The target was molybdenum cofactor guanylyltransferase from Aquirufa. Its site was a patch of helix, strand and loop, where an 80-residue minibinder lay against nonpolar side chains and exposed backbone.

Target sequence: MIGLVMAGGKSLRMGSDKGLLVTKTGEIWAKSAWNKLQSCGIKSYVGINPLQTPSYSPHIPPANIILDHPDIVAPGPIQGILSAHLSYPKEDILVLACDMPNMEISCLQDLMEFRNSQPNALAWVYQNGDQIEPMCAIYSANGLEKLTALLEKKELIPTSLISILNRLQAAIKPVSAENTKNFINCNTPEEIN

Starting binder sequence: MIERFLRELREADSPAALRRAIRETIRFVRERGAMQEELGDLEDYARYNLPAARLYGRWLLREYERRMWARGLDPENAAR

Structure prediction before any mutation:
């Protein structure tokens, strides 16, 4: 299993790239998320588009970057996930968005334990109230292989991660009341904590 | 020549072939005095992440070509 920070975006403006926002300790949000995945004991990567390389290369080692693959033609975050799958086709992928800066390592480890308890599922996702959390989820290598095949046939529609997780019949883990703070999406550094 | 470099980057089927294609890409763009920051990033990928170097090299050639045409310059005739 590998970890993947989702830092790639459709934003063409540097000021709207949340992965480049800085924590109070001086790290960019994308590196903070990457470090959390590394602390789970899995080799981890930051997924970006090529245009973002100059902005990320000062912060993330080149060995730990996955670039969007130009032959993966899909809108939204599924492009980055399938690009990582092409690089590591036998690995399950733990996906983490960089805009949940309050995410705790224990919450990621609990998801990994849930995967181990449900070994036949094609994906594993937290549910927070009435909504699943697709940007904190594990996508199996077998599930991603099926999605790649559907994309090649132009049959992967819709491409939203919620629709994809439903298609994979993802195993669902409820978020406990004490852990709901882990899933708060932040837009500015002032919202952290 | 740009289309040949793009094809070699895409189709290289060994690390040695890919490293050759990357070196030729770097030489071509560097000789034309362009994209020095991006060339540095390509060199870093080539050392530590060949799959990323392949994709970034392809992007870099297209971005170089785009910038030269935007200036009204022929990307292949601006050698130094």
């Amino acid at each position: 299993m590998i970890g993947l920070v989702m830092a790639g975006g459709k934003s063409l403006r540097m000021g709207s790239d949340k992965g480049l926002l800085v924590t109070k300790t001086g790290e960019i949000w994308a590196k903070s998320a990457w470090n959390k995945l590394q602390s789970c004991g899995i080799k981890s990567y930051v997924g970006i588009n090529p245009l973002q390389t100059p902005s990320y290369s000062p912060h993330i080692p080149p060995a730990n970057i996955i670039l969007d693959h130009p032959d993966i033609v899909a809108p939204g975050p599924i492009q980055g996930i399938l690009s990582a799958h092409l690089s590591y086709p036998k690995e399950d992928i733990l996906v983490l968005a960089c805009d949940m800066p309050n995410m705790e390592i224990s919450c990621l480890q609990d998801l990994m334990e849930f995967r181990n308890s449900q070994p036949n599922a094609l994906a594993w996702v937290y549910q927070n109230g009435d909504q699943i959390e697709p940007m904190c989820a594990i996508y199996s290598a077998n599930g991603l292989e099926k999605l790649t095949a559907l994309l090649e046939k132009k049959e992967l529609i819709p491409t939203s991660l919620i629709s994809i997780l439903n298609r994979l019949q993802a195993a669902i883990k409820p978020v406990s009341a004490e852990n709901t703070k882990n899933f708060i999406n932040c837009n500015t550094p002032e919202e952290i904590n | 020549m740009i289309e040949r470099f793009l094809r070699e980057l895409r189709e290289a089927d060994s690390p040695a072939a890919l490293r050759r294609a990357i070196r030729e890409t770097i030489r071509f763009v560097r000789e034309r005095g362009a994209m020095q920051e991006e060339l540095g990033d390509l060199e870093d990928y080539a050392r530590y992440n060949l799959p990323a170097a392949r994709l970034y090299g392809r992007w870099l050639l297209r971005e170089y070509e785009r910038r030269m045409w935007a200036r009204g310059l022929d990307p292949e005739n601006a050698a130094r």

At the start, the binder's third and fourth helices and the loop between them covered target residues from P50 to H69, notably T53, P62, I65 and L67. Binding was never measured; all structures and outcomes here were computed. Each round mutated the incumbent, meaning the best design so far, and was judged against it.

## Round 1: D44P

D44P put proline in the binder's third helix, where aspartate had rested against target P62. The mutation was predicted to be strongly unfavorable for binding, and the variant could not be placed reliably on the target. Proline lacks the backbone NH that a helix uses for hydrogen bonding, so it probably distorted this one.

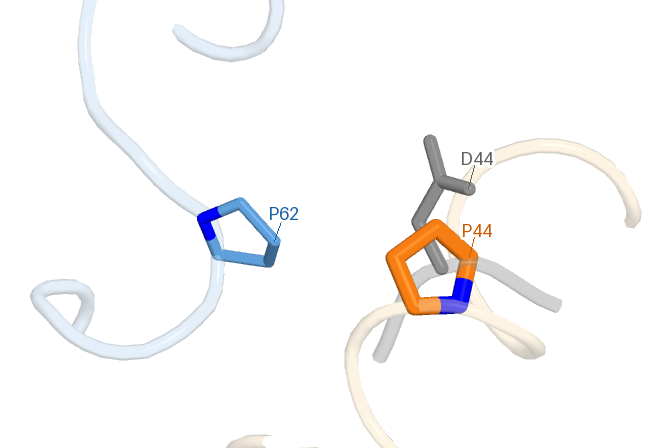
D44P near target P62, with the old side chain in gray, the new one in orange and the target in blue. In every panel, a dashed line is a polar contact in that particular model; a bond that most other predictions lack is treated as absent in the text.

## Round 2: N49D

N49D changed the binder loop residue that hydrogen-bonded to the backbone of target P62 and I65. Predicted affinity went down sharply, and no dependable bound arrangement emerged. Asparagine can donate hydrogen bonds to backbone carbonyls, whereas aspartate would likely face those oxygens with a repelling negative charge.

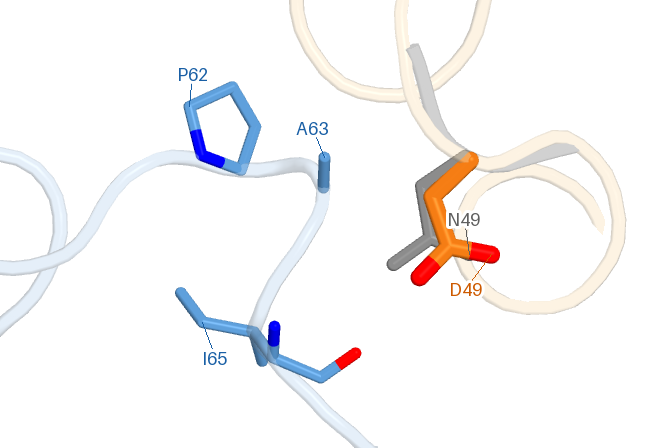
N49D overlaid on the incumbent's pose, beside target P62, A63 and I65.

## Round 3: Y45V

Y45V shortened a binder tyrosine that lay against target T53, P62, I65 and L67 and hydrogen-bonded to T53. Against the incumbent, it was predicted to make a far poorer binder. Its position on the target was uncertain, but valine was probably too small to cover the surface the ring had spanned.

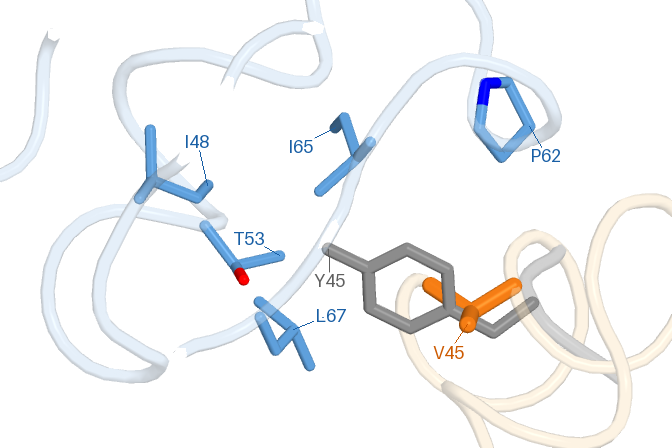
Y45V overlaid on the incumbent's pose, among target T53, P62, I65 and L67.

## Round 4: Y45K

Y45K replaced the same ring, seated between target T53, P62, I65 and L67, with lysine. This was computed to be highly unfavorable for binding, with no trustworthy complex. Lysine offered length but no flat face, and its charge likely suited this largely nonpolar patch poorly. The starting design remained the incumbent.

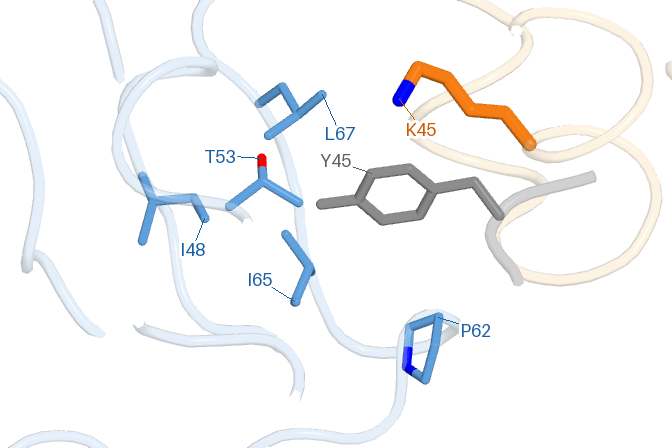
Y45K with target I48, T53, P62, I65 and L67.

## Round 5: P51K

P51K altered a proline early in the binder's fourth helix that had no consistent contact with the target. Predicted affinity went up, and the mutation was carried forward. The lysine hydrogen-bonded to the backbone of target S87, suggesting that a long, flexible donor extended the interface to a spot proline could not reach.

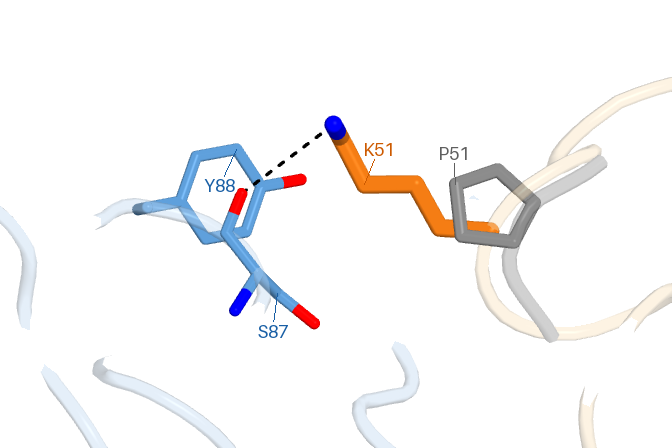
P51K beside target S87 and Y88.

## Round 6: R58I

R58I exchanged a fourth-helix arginine, salt-bridged to target D71, for isoleucine. The result was modelled as a better binder and became the incumbent. Isoleucine only grazed target P70, while both the salt bridge and a hydrogen bond from binder D41 to target S57 disappeared. A nonpolar neighbor may have suited the proline ring, but the contacts did not readily explain the gain.

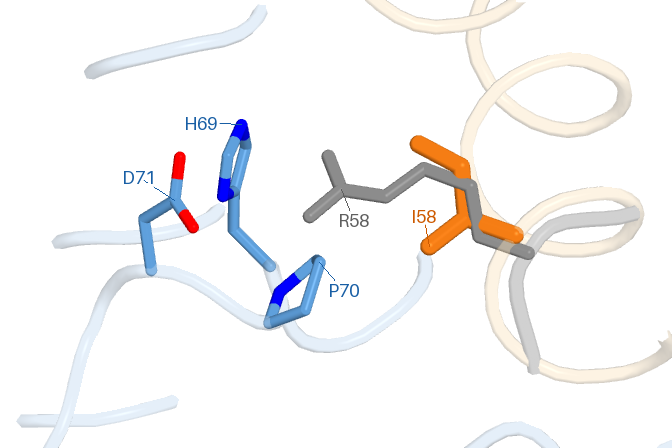
R58I beside target H69, P70 and D71.

## Round 7: K51Y

K51Y replaced the binder lysine that bonded to the backbone of target S87 and by now also leaned on Y88. The prediction was strongly unfavorable for binding, and left the binder's placement unresolved. A rigid ring may have fitted badly here. Lost contacts alone seemed an insufficient reason, since the original proline had managed without them.

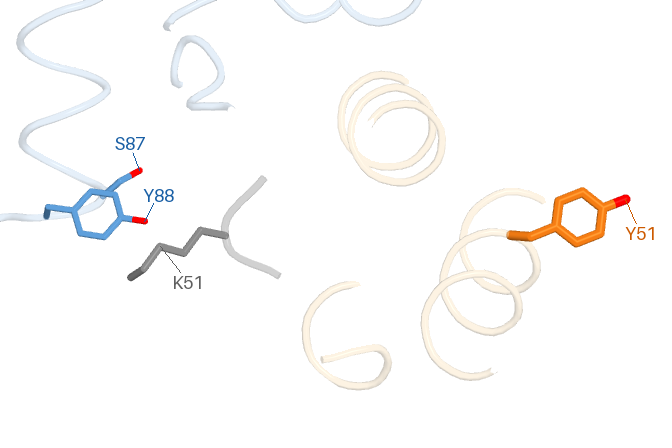
K51Y overlaid on the incumbent's pose, near target S87 and Y88.

## Round 8: Y45N and W59F

Y45N removed the binder ring covering target T53, P62, I65 and L67, while W59F shrank the one resting on target P50 and L51. Predicted affinity fell steeply, and no reliable complex was obtained. Reduced aromatic surface was a plausible cause, in line with the earlier changes at binder position 45, but neither mutation was tested alone.

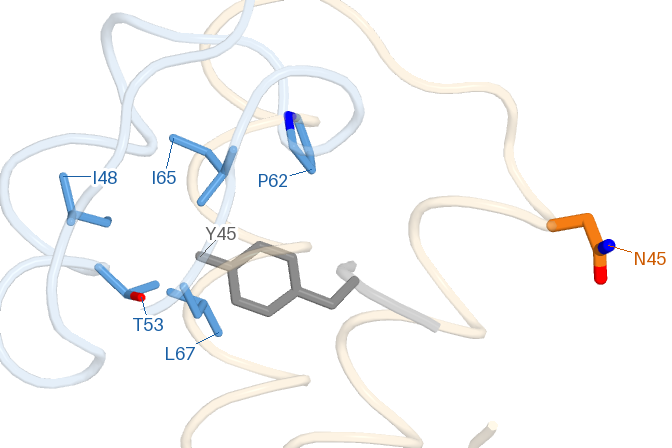
Y45N overlaid on the incumbent's pose, among target T53, P62, I65 and L67.

## Round 9: W59R

W59R put arginine in place of the binder tryptophan that lay against target P50 and L51. Compared with the incumbent, the variant was expected to bind far more weakly, and it found no clear seat. The target's proline and leucine probably favored a broad hydrophobic face over a flexible, charged chain.

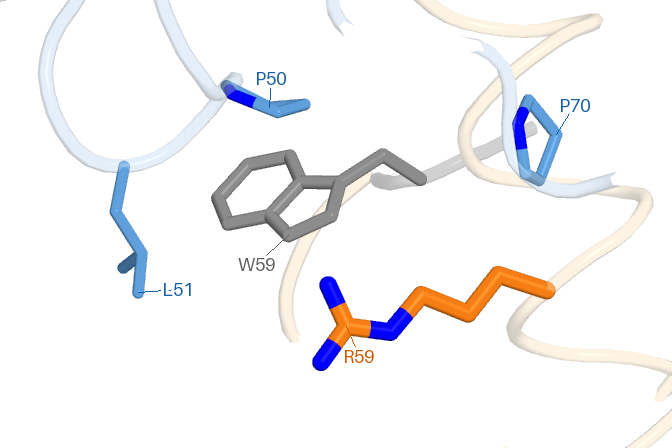
W59R overlaid on the incumbent's pose, near target P50, L51 and P70.

## Round 10: Y56F

Y56F removed only the hydroxyl from a binder tyrosine touching target P50, T53 and L67. It was computed to be very unfavorable for binding, with no dependable docking geometry. The hydroxyl had shown no hydrogen bond to the target, so the contacts left this large effect unexplained.

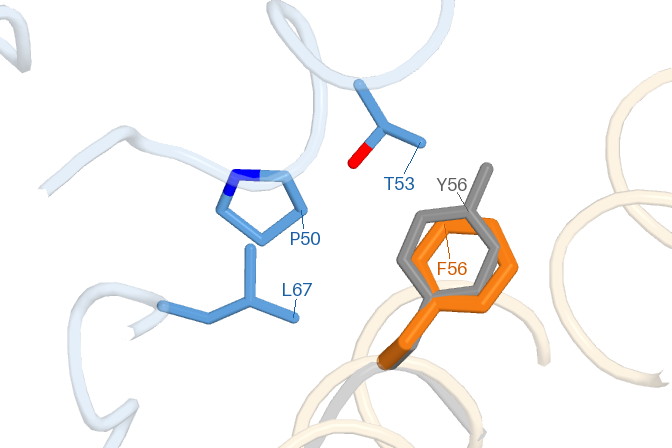
Y56F overlaid on the incumbent's pose, beside target P50, T53 and L67.

## Round 11: Y56R

Y56R swapped that same tyrosine, set against target P50, T53 and L67, for arginine. Predicted affinity dropped a long way, and the complex was poorly defined. Burying a charge there may have been costly, although the phenylalanine result suggested a more specific need for tyrosine.

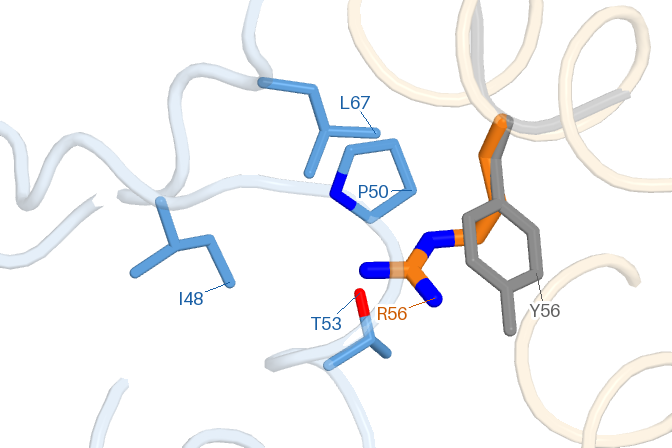
Y56R overlaid on the incumbent's pose, among target I48, P50, T53 and L67.

## Round 12: L55R

L55R introduced arginine where a binder leucine met target L67 and H69. It was predicted to leave a much poorer binder than the incumbent, with no convincing placement. A long, charged side chain was likely hard to accommodate against the target's leucine.

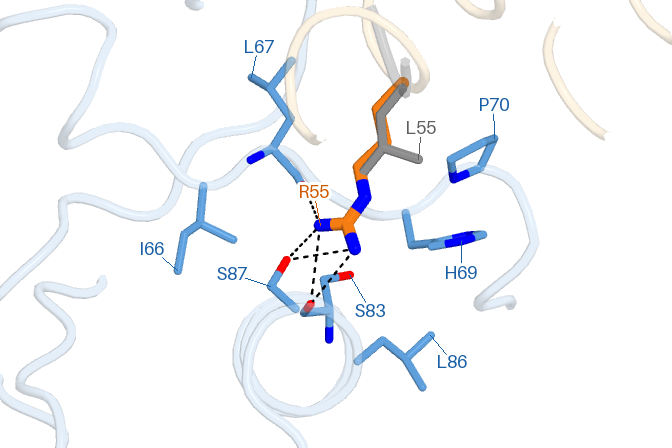
L55R among target residues including L67, H69, P70 and S87.

## Round 13: A52N

A52N enlarged a binder alanine that sat against target L67. The mutation was modelled as strongly unfavorable for binding. Yet asparagine kept that contact and hydrogen-bonded to the backbone of target P62 and I65. Elsewhere, binder D41 regained its bond to target S57, and binder K51 lost touch with target Y88.

Binder N49 already used the same stretch of backbone, so the new amide may have crowded it. Extra hydrogen bonds did not ensure a better prediction.

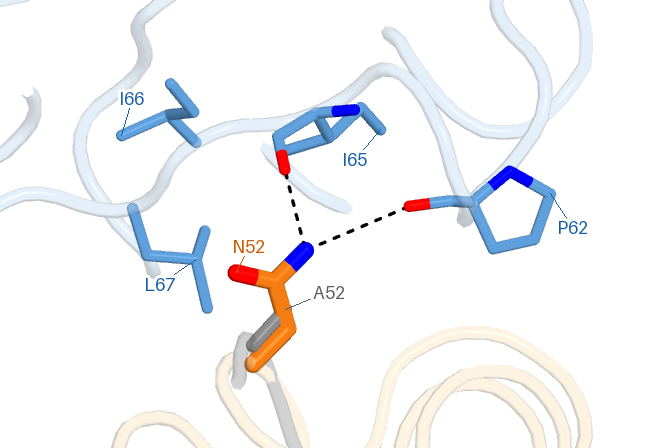
A52N with target P62, I65, I66 and L67.

## Round 14: K51Q

K51Q substituted glutamine for the binder lysine that contacted target S87 and Y88. Predicted affinity went down heavily, and the bound arrangement became uncertain. Glutamine can also donate hydrogen bonds, so lysine's reach or charge may have mattered, though, as with tyrosine, the size of the loss was hard to explain.

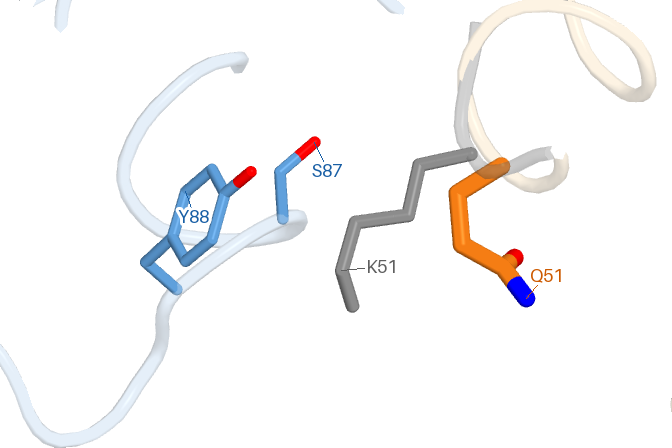
K51Q overlaid on the incumbent's pose, near target S87 and Y88.

## Round 15: Y45F and L55V

Y45F took the hydroxyl off the binder tyrosine that hydrogen-bonded to target T53, and L55V shortened the leucine touching target L67 and H69. Together they were predicted to make a better binder, and both were carried forward.

Phenylalanine lost the hydrogen bond but still covered target T53, P62, I65 and L67, implying that the ring was what mattered. Valine kept leucine's partners, and binder R62 gained a salt bridge to target D71. The helices may have settled differently, but neither mutation could be credited separately.

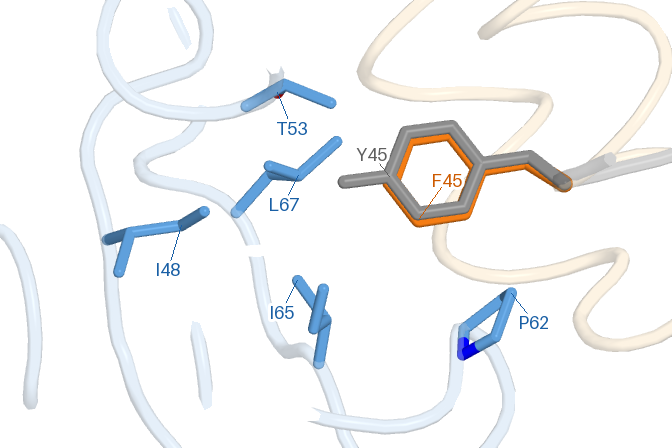
Y45F with target I48, T53, P62, I65 and L67.

## Round 16: V55I

V55I added a carbon to the binder valine beside target L67 and H69. This was predicted to be unfavorable for binding, though less severely than the earlier losses, and valine stayed. Isoleucine touched the same residues, but the bridge from binder R62 to target D71 vanished. The added bulk may have nudged the fourth helix away from that target loop.

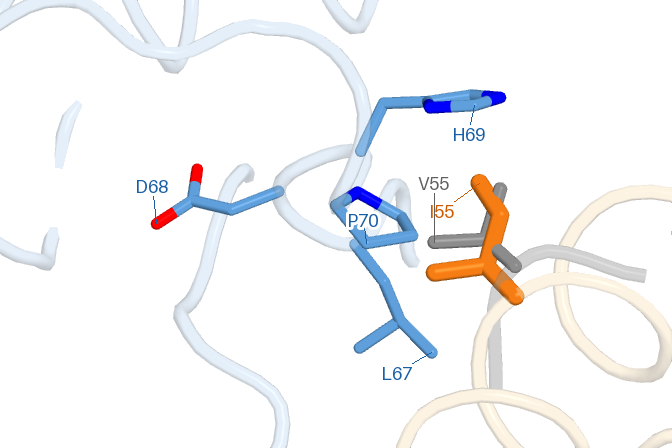
V55I beside target L67, D68, H69 and P70.

## The best design and what the predictions favored

The best design came from round 15. It carried Y45F, P51K, L55V and R58I, had a confidently modelled interface, and was predicted to bind far better than the start.

Final binder sequence: MIERFLRELREADSPAALRRAIRETIRFVRERGAMQEELGDLEDFARYNLKAARVYGIWLLREYERRMWARGLDPENAAR

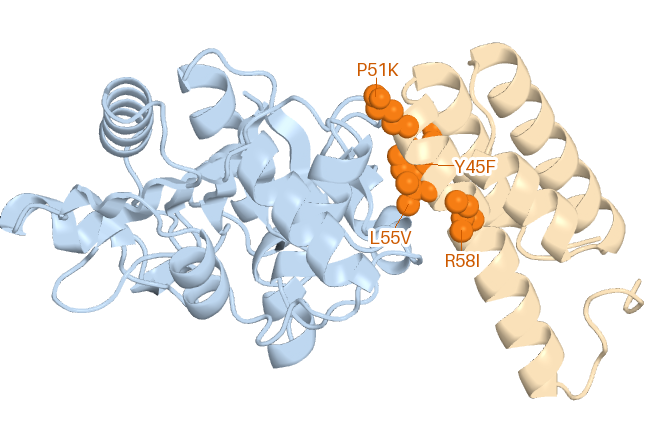
The whole final complex, with the target in pale blue, the binder in pale orange and side chains that differ from the start as orange spheres.

The predictions favored an aromatic core on the binder: F45 over target T53, P62, I65 and L67, Y56 against target P50, T53 and L67, and W59 on target P50 and L51. Beside it, they preferred a neutral donor, binder N49, for the backbone of target P62 and I65, and compact nonpolar residues, binder A52 and V55, against target L67.

At the rim, they favored binder K51 reaching target S87 and Y88, and binder I58 next to target P70. Binder R10 and R62 paired with target D71 in the final model, although neither was varied.

The binder changes to avoid, by these predictions, were proline at 44, aspartate at 49, positive charge at 45, 55, 56 or 59, and loss of the ring at 45. Tyrosine or glutamine at 51 and asparagine at 52 also fared poorly. Even close substitutes needed care, since valine was preferred to isoleucine at 55, and tyrosine strongly preferred to phenylalanine at 56.